# Fitting a helical minibinder to a MerR family regulator

The site on this target, a MerR family transcriptional regulator from Ligilactobacillus equi, mixes aliphatic and aromatic side chains with acids and bases. A binder must cover the oily surface without stripping water from charges that it cannot pair.

Target sequence: MESMSKGDFILEKNPTFSIVENLNISIGDISDLTKVSPRQLRYWEEKGYIHPQKCSHESKQRKYSLYTLIKVFHVKQFLDEGFTLKVAVQKAEEKKQKRMAIGSFFKERAEVEVITLADQSYQIDFGLSDDGEYQVLGIVNQTGVSLKVLPRQEN

Starting binder, 87 residues: GRSREDEERERRRKERRRAELEEALEKLAKLVLREMEQNGLDFDNEEDEEVFEQLLLLVAFIMGDDDPELIEEYMEEVKRILREFRR

Computed backbone of the complex, before any changes:
Amino acid sequence: MESMSKGDFILEKNPTFSIVENLNISIGDISDLTKVSPRQLRYWEEKGYIHPQKCSHESKQRKYSLYTLIKVFHVKQFLDEGFTLKVAVQKAEEKKQKRMAIGSFFKERAEVEVITLADQSYQIDFGLSDDGEYQVLGIVNQTGVSLKVLPRQEN
Amino acid sequence: GRSREDEERERRRKERRRAELEEALEKLAKLVLREMEQNGLDFDNEEDEEVFEQLLLLVAFIMGDDDPELIEEYMEEVKRILREFRR
């Protein structure tokens, strides 16, 4: 396994997730994107509703993750719907937890690679049912998305 | 039994939310492109363009808030943004 190139290392880390984790978002960027004032954002941070990433030694500038930007988006949405700030934050956190649960499901159950079938069809292997009796597959093609539940193969 | 005023407020809120999210997605695309350039990635490189597309689609899915209609609309907006950046 020592034949991997530098590019293979990048593939193992998934470049999209690497960019997401390293995306440099300032408080001004969040304010411009969400229309929440910097004063409000500093107040939310003081209350512990949002958190900066660790500062880099190079800039000492506060940085925020994409996940923080999305949380601010959802808090703003709930405020506009008439919820109080505390409730809006609770609801935004609940959305985050649901999204993390979906992500954990795919990380644990789905194959990392999507298998290409003929005619631009793709297969996702979700593994075996808990009782071990059935294989669960997702099929994605031009006509739609389907689930197939097949008896376990006994090779 | 909903009043006419309640229905109209719901429509205006939904329309305003869509407009805000479209504007934010466009601004986010510019932020992402700036970060890619600062990290030495090049949109003209096909592999780097795919990363940009995947990131925008991921953000659009998250911002669509599990609303299939909004998700579909944001995916169309991502396609428009990609066409603008491709020349």

All structures and binding effects here were computed, and none was tested by experiment. Each step mutated the incumbent, the best design so far. Residues belong to the binder unless marked as the target's.

## Helix 1 and its far end

Step 1 changed A to G at position 24, R to Q at 34 and E to F at 35, and was predicted to weaken binding. F35 added target I19 and N22 to the existing contact with target L23, but Q34 lost the salt bridge to target D29. That loss, or glycine's poor helix propensity, may have outweighed the extra packing.

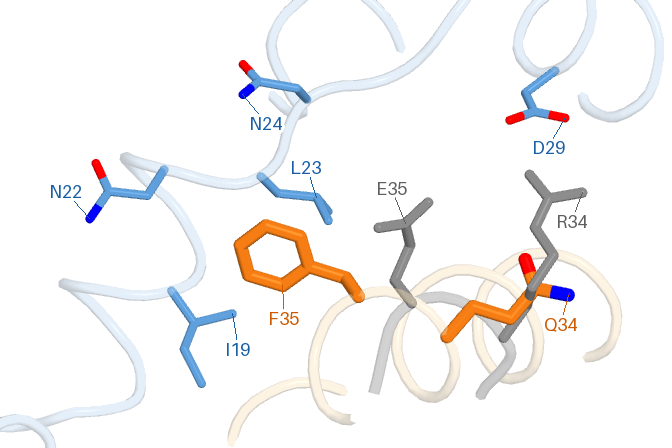
E to F at 35 and R to Q at 34, with old side chains gray, new ones orange, and target I19, N22, L23 and D29 blue. Only one of the repeated predictions is pictured each time, with dashes for its possible hydrogen bonds; the text follows the consensus of the predictions, so the two can differ.

Step 2 combined E to Q at position 20, L to A at 33 and E to K at 35, and was inferior by the score. Previously E20 lay near target D80, E35 rested on target L23, and binder L33 had no lasting contact. The mutant could not be placed reliably, so contacts offered no explanation.

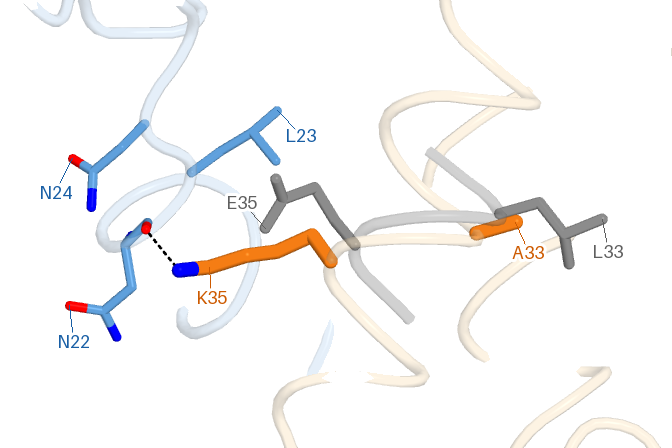
E to K at 35 and L to A at 33, with target N22, L23 and N24.

## The hydrophobic faces of helices 1 and 2

In step 3, E to L at position 35, L to V at 55 and V to L at 59 left predicted binding about the same. L35 gained target I19, V55 traded target V20 for target T16 and I19, and L59 stayed on target L66. Losses elsewhere, including L31 against target I25, may have offset the gains. The starting design remained the incumbent.

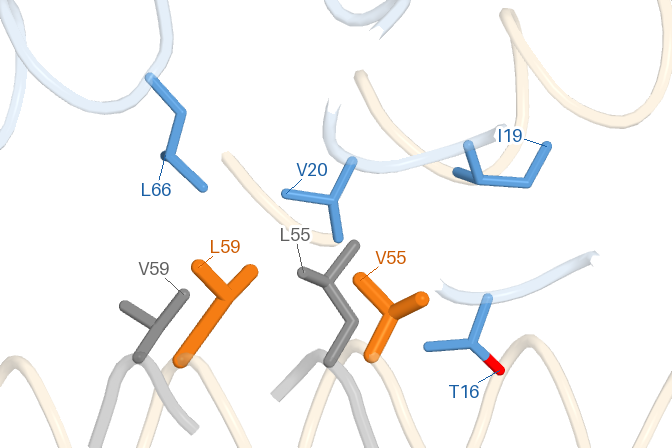
L to V at 55 and V to L at 59, with target T16, I19, V20 and L66.

Step 4 introduced A to F at position 24, L to Y at 41 and V to I at 51, and was expected to enhance affinity. Alanine had only grazed target L33 and F73, whereas the F24 ring packed against both and against target L69. Y41, in a loop, kept target I19, while I51 kept target P15 but left target T16. Filling the hydrophobic space beside helix 1 was the likeliest benefit, although the binder also shifted and no mutation was tested alone. All three were carried forward.

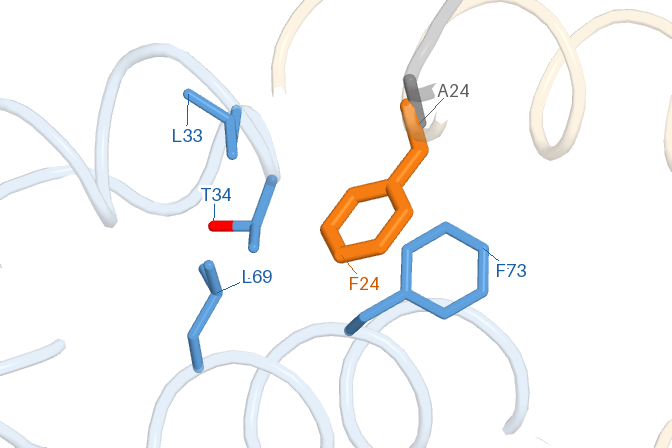
A to F at 24 among target L33, L69 and F73, with the old binder overlaid on the new pose.

Step 5, with E to K at position 47, L to N at 55 and G to P at 64, was computed to be roughly neutral and was not kept. K47 lost the contact with target K6. Where L55 had touched target T16, N55 hydrogen-bonded to the backbone of target T16, I19 and V20, and the P64 backbone bonded to target R99. The cost of dehydrating an amide may have cancelled these gains.

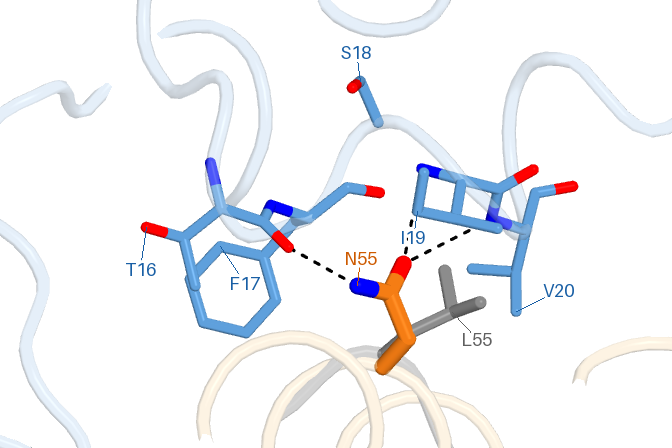
L to N at 55, with target T16, F17, I19 and V20.

After step 6 changed L to E at position 28, L to M at 55 and E to D at 72, the modelled interaction got weaker. M55 reached beyond target T16 to target I19 and V20, and D72 in helix 3 made only glancing contact. E28, however, put a carboxylate against target L33 and L66, probably a poor substitute for leucine. The salt bridge from K27 to target D32 also disappeared.

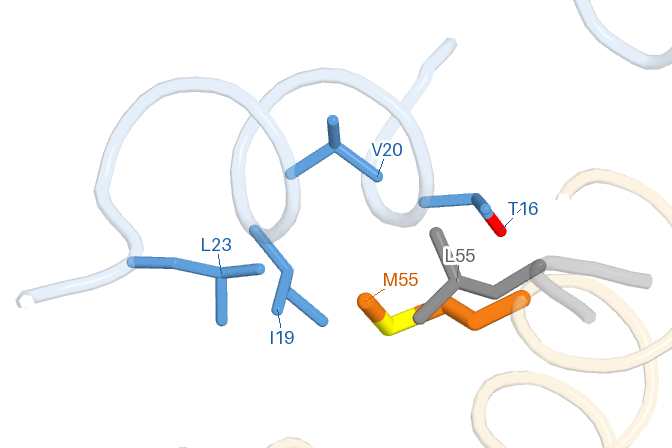
L to M at 55, with target T16, I19, V20 and L23.

## The charged rim and neighbouring packing

Step 7 made L to F at position 21, E to K at 47 and E to L at 76, with little change in expected affinity. Despite its size, F21 engaged target F73 less than leucine had. K47 again let go of target K6, and position 76 stayed out of contact.

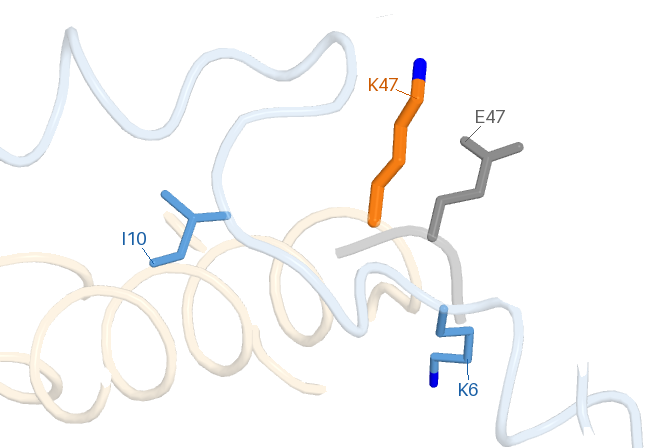
E to K at 47, with target K6 and I10.

In step 8, R to Y at position 17, V to W at 59 and E to S at 69 came out about level by the score. Y17 exchanged a salt bridge with target E81 for packing on target F73 and Q77, W59 lost target L66, and S69 had no partner. The binder moved, pairing E20 with target K35 and D65 with target R99, which perhaps compensated.

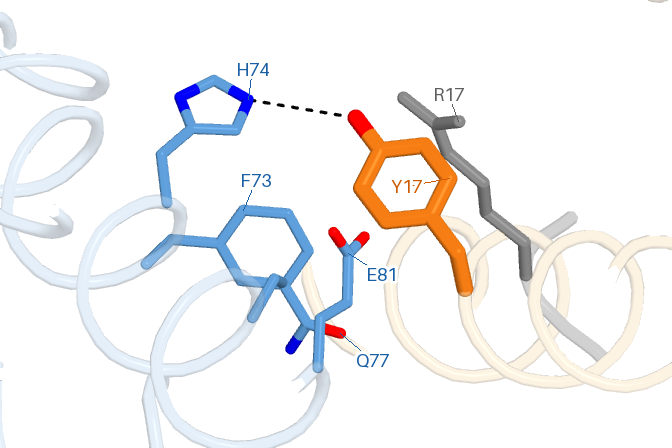
R to Y at 17, with target F73, Q77 and E81.

Step 9 brought R to E at position 17, M to K at 75 and K to R at 79, and predicted binding hardly moved. The two helix 3 positions lay off the interface. E17 turned attraction to target E81 into a like-charge encounter, suggesting that this salt bridge contributed little.

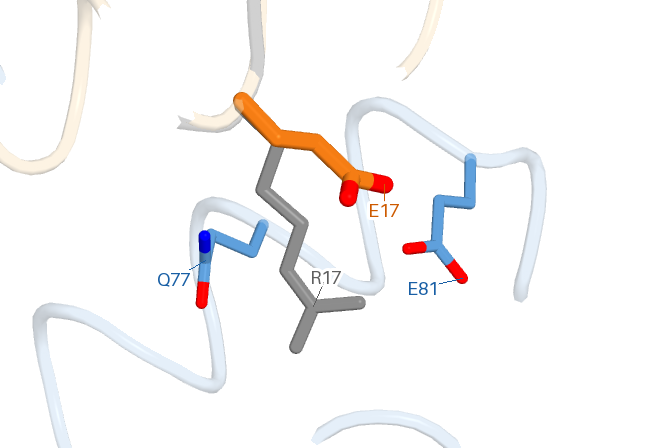
R to E at 17, with target Q77 and E81.

Step 10 changed K to L at position 27, I to F at 71 and K to R at 79, leaving the modelled interaction about as strong as before. L27 kept target L33 but gave up the salt bridge and backbone hydrogen bond with target D32, which therefore seemed dispensable. The other two mutations made no lasting contact, and the step 4 design remained the incumbent.

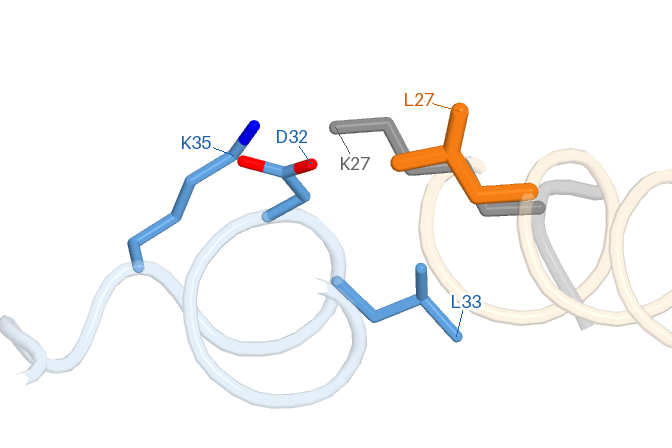
K to L at 27, with target D32, L33 and K35.

## Around the target's aromatic side chains

In step 11, F to W at position 24, E to D at 72 and K to Q at 79 were computed to be unfavorable. Only position 24 contacted the target. Tryptophan gained a hydrogen bond to the backbone of target L33 but lost target L69, while the binder shifted and L28 came off target L33. The indole was probably too bulky for the space that phenylalanine filled.

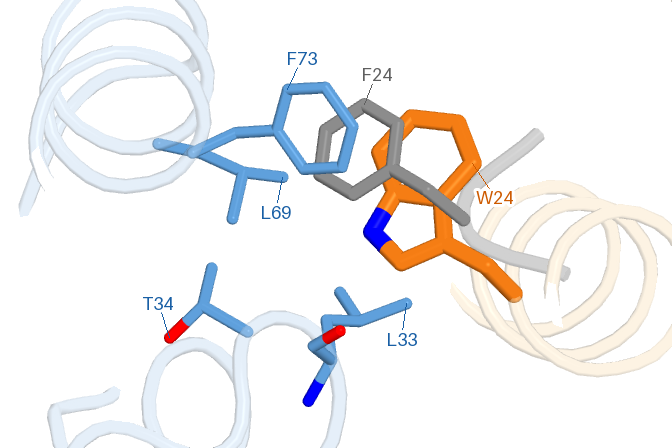
F to W at 24, with target L33, T34, L69 and F73.

Step 12 combined E to Q at position 20, L to Y at 58 and D to E at 65, and was predicted to strengthen binding. L58 in helix 2 had merely brushed target T16. Y58 laid its ring against target F17 and V20 and hydrogen-bonded to target Y67. Q20 removed a negative charge near target D80, while E65 had no steady partner. Elsewhere, F61 gained target R99 and G103, and the M63 backbone bonded to target H74. Both the tyrosine and the relief of repulsion plausibly helped, and this design became the incumbent.

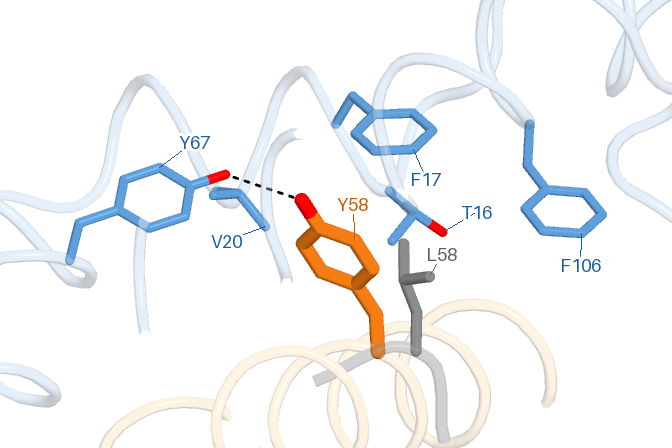
L to Y at 58, with target T16, F17, V20 and Y67.

Step 13, with K to Q at position 27, R to I at 34 and F to L at 61, was expected to reduce affinity. F61 had covered target R99, I102 and G103, but leucine scarcely reached the first of these. Q27 lost its bonds to target D32, and I34 lost a faint contact with target D29. Since removing K27 had been tolerated earlier, reduced packing along helix 2 seemed the likelier cause.

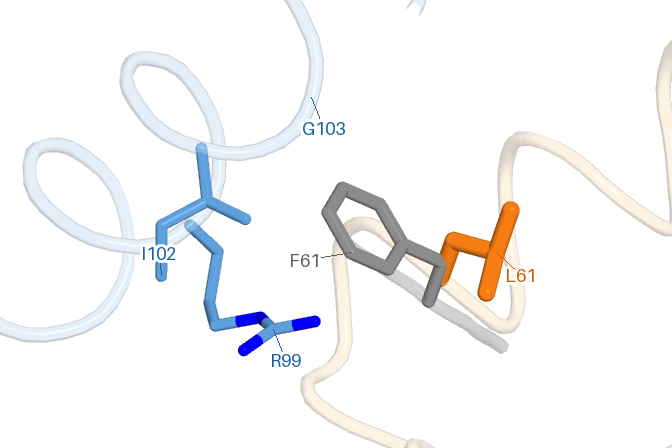
F to L at 61, with target R99, I102 and G103.

Step 14 made L to I at position 28, M to F at 36 and Y to F at 58, and was far inferior by the score. F58 retained target F17 and V20 but lacked the hydroxyl that had bonded to target Y67. I28 moved from target L33 and L66 to target L69, and F36 stayed on target I19. The missing hydrogen bond was a strong suspect, though the branched isoleucine could also have contributed.

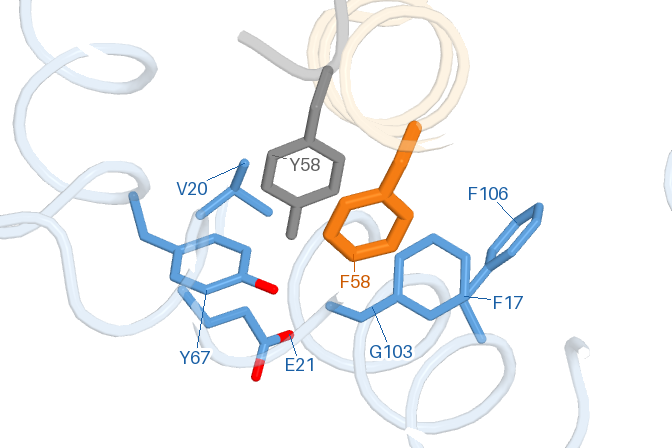
Y to F at 58, with target F17, V20 and Y67.

With R to T at position 17, L to N at 31 and Y to N at 58 in step 15, the modelled interaction got much weaker. The short N58 lost both the ring packing and the bond to target Y67. N31 no longer packed on target I25 and D29, and T17 lost the bridge to target E81. Position 17 had tolerated other changes, which pointed to positions 58 and 31.

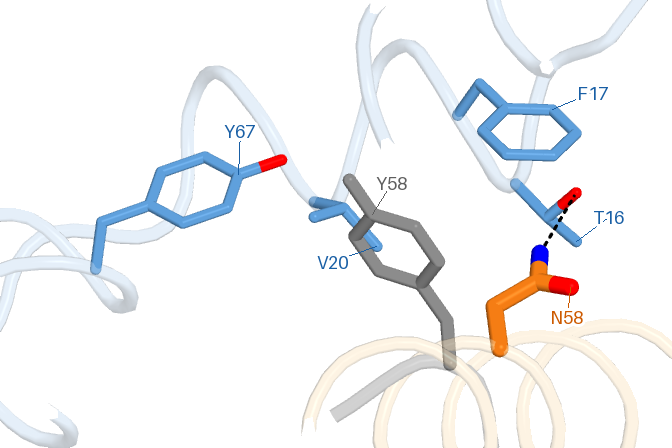
Y to N at 58, with target T16, F17, V20 and Y67.

## The end of helix 2

Step 16 changed M to L at position 63, G to A at 64 and D to F at 66, and was predicted to weaken binding. L63 kept target I70 and F73 but lost target H74, and A64 lost glycine's light contacts. In the loop, F66 replaced a salt bridge to target R99 with packing on target I102. The binder shifted and F61 lost its packing, which may have outweighed new hydrogen bonds from helix 1 to target N24.

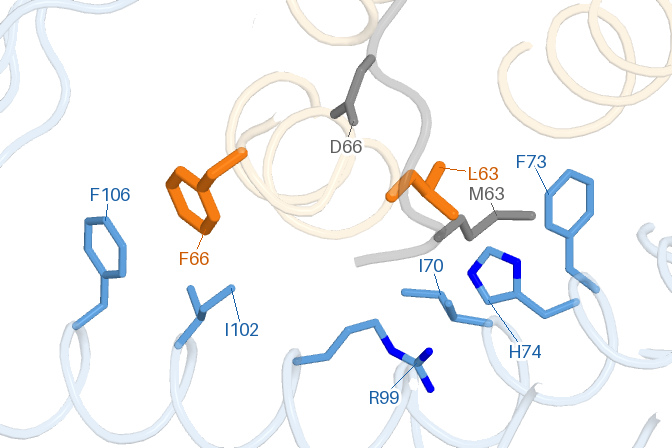
M to L at 63 and D to F at 66, with target I70, F73, H74, R99 and I102.

Step 17 changed L to A at position 21, N to A at 39 and M to L at 63, and was superior by the score. A21 touched target F73 less than leucine had, and position 39 remained out of contact. L63 kept target F73 but lost target I70 and H74, and F61 lost some packing. Meanwhile Q20 settled on target F73 and hydrogen-bonded to target Q77, and R13 met target E81. The smaller alanine may have let helix 1 seat differently, but the mutated residues' own contacts did not explain the gain. All three mutations were kept.

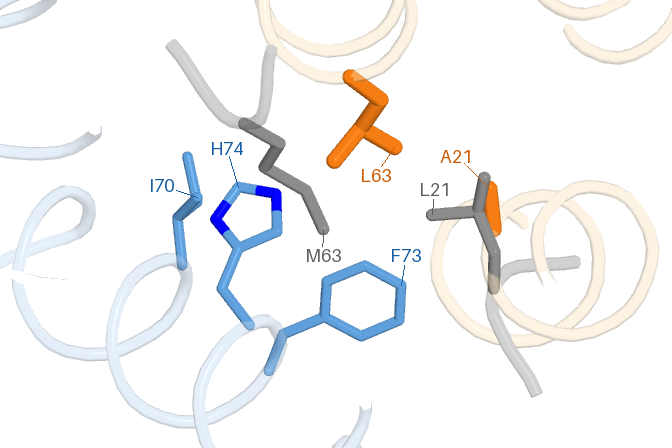
M to L at 63 and L to A at 21, with target I70, F73 and H74.

## The interface as a whole

The best design carried the mutations of steps 4, 12 and 17. It was far superior to the start by the score, and its interface was predicted with confidence.

Final sequence: GRSREDEERERRRKERRRAQAEEFLEKLAKLVLREMEQAGYDFDNEEDEEIFEQLLLYVAFILGEDDPELIEEYMEEVKRILREFRR

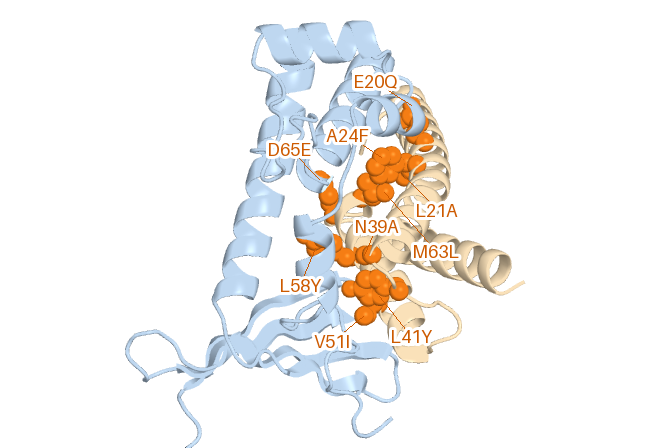
The final complex, with the target pale blue, the binder pale orange and side chains that differ from the start as orange spheres.

The predictions favored two aromatic anchors: phenylalanine at position 24, against target L33, L69, I70 and F73, and tyrosine at 58, with its ring on target F17 and a hydrogen bond to target Y67. Around them they favored leucines at 28 and 31, probably phenylalanine at 61, and a neutral glutamine at 20, bonded to target Q77 and D80, beside a small residue at 21. Salt bridges from positions 17 and 27 appeared optional, and position 55 tolerated valine or asparagine.

The predictions argued against tryptophan at 24, a charge or a beta-branched side chain at 28, a short polar residue at 31, and replacing the tyrosine at 58. Because mutations came in groups, each of these preferences remained an inference.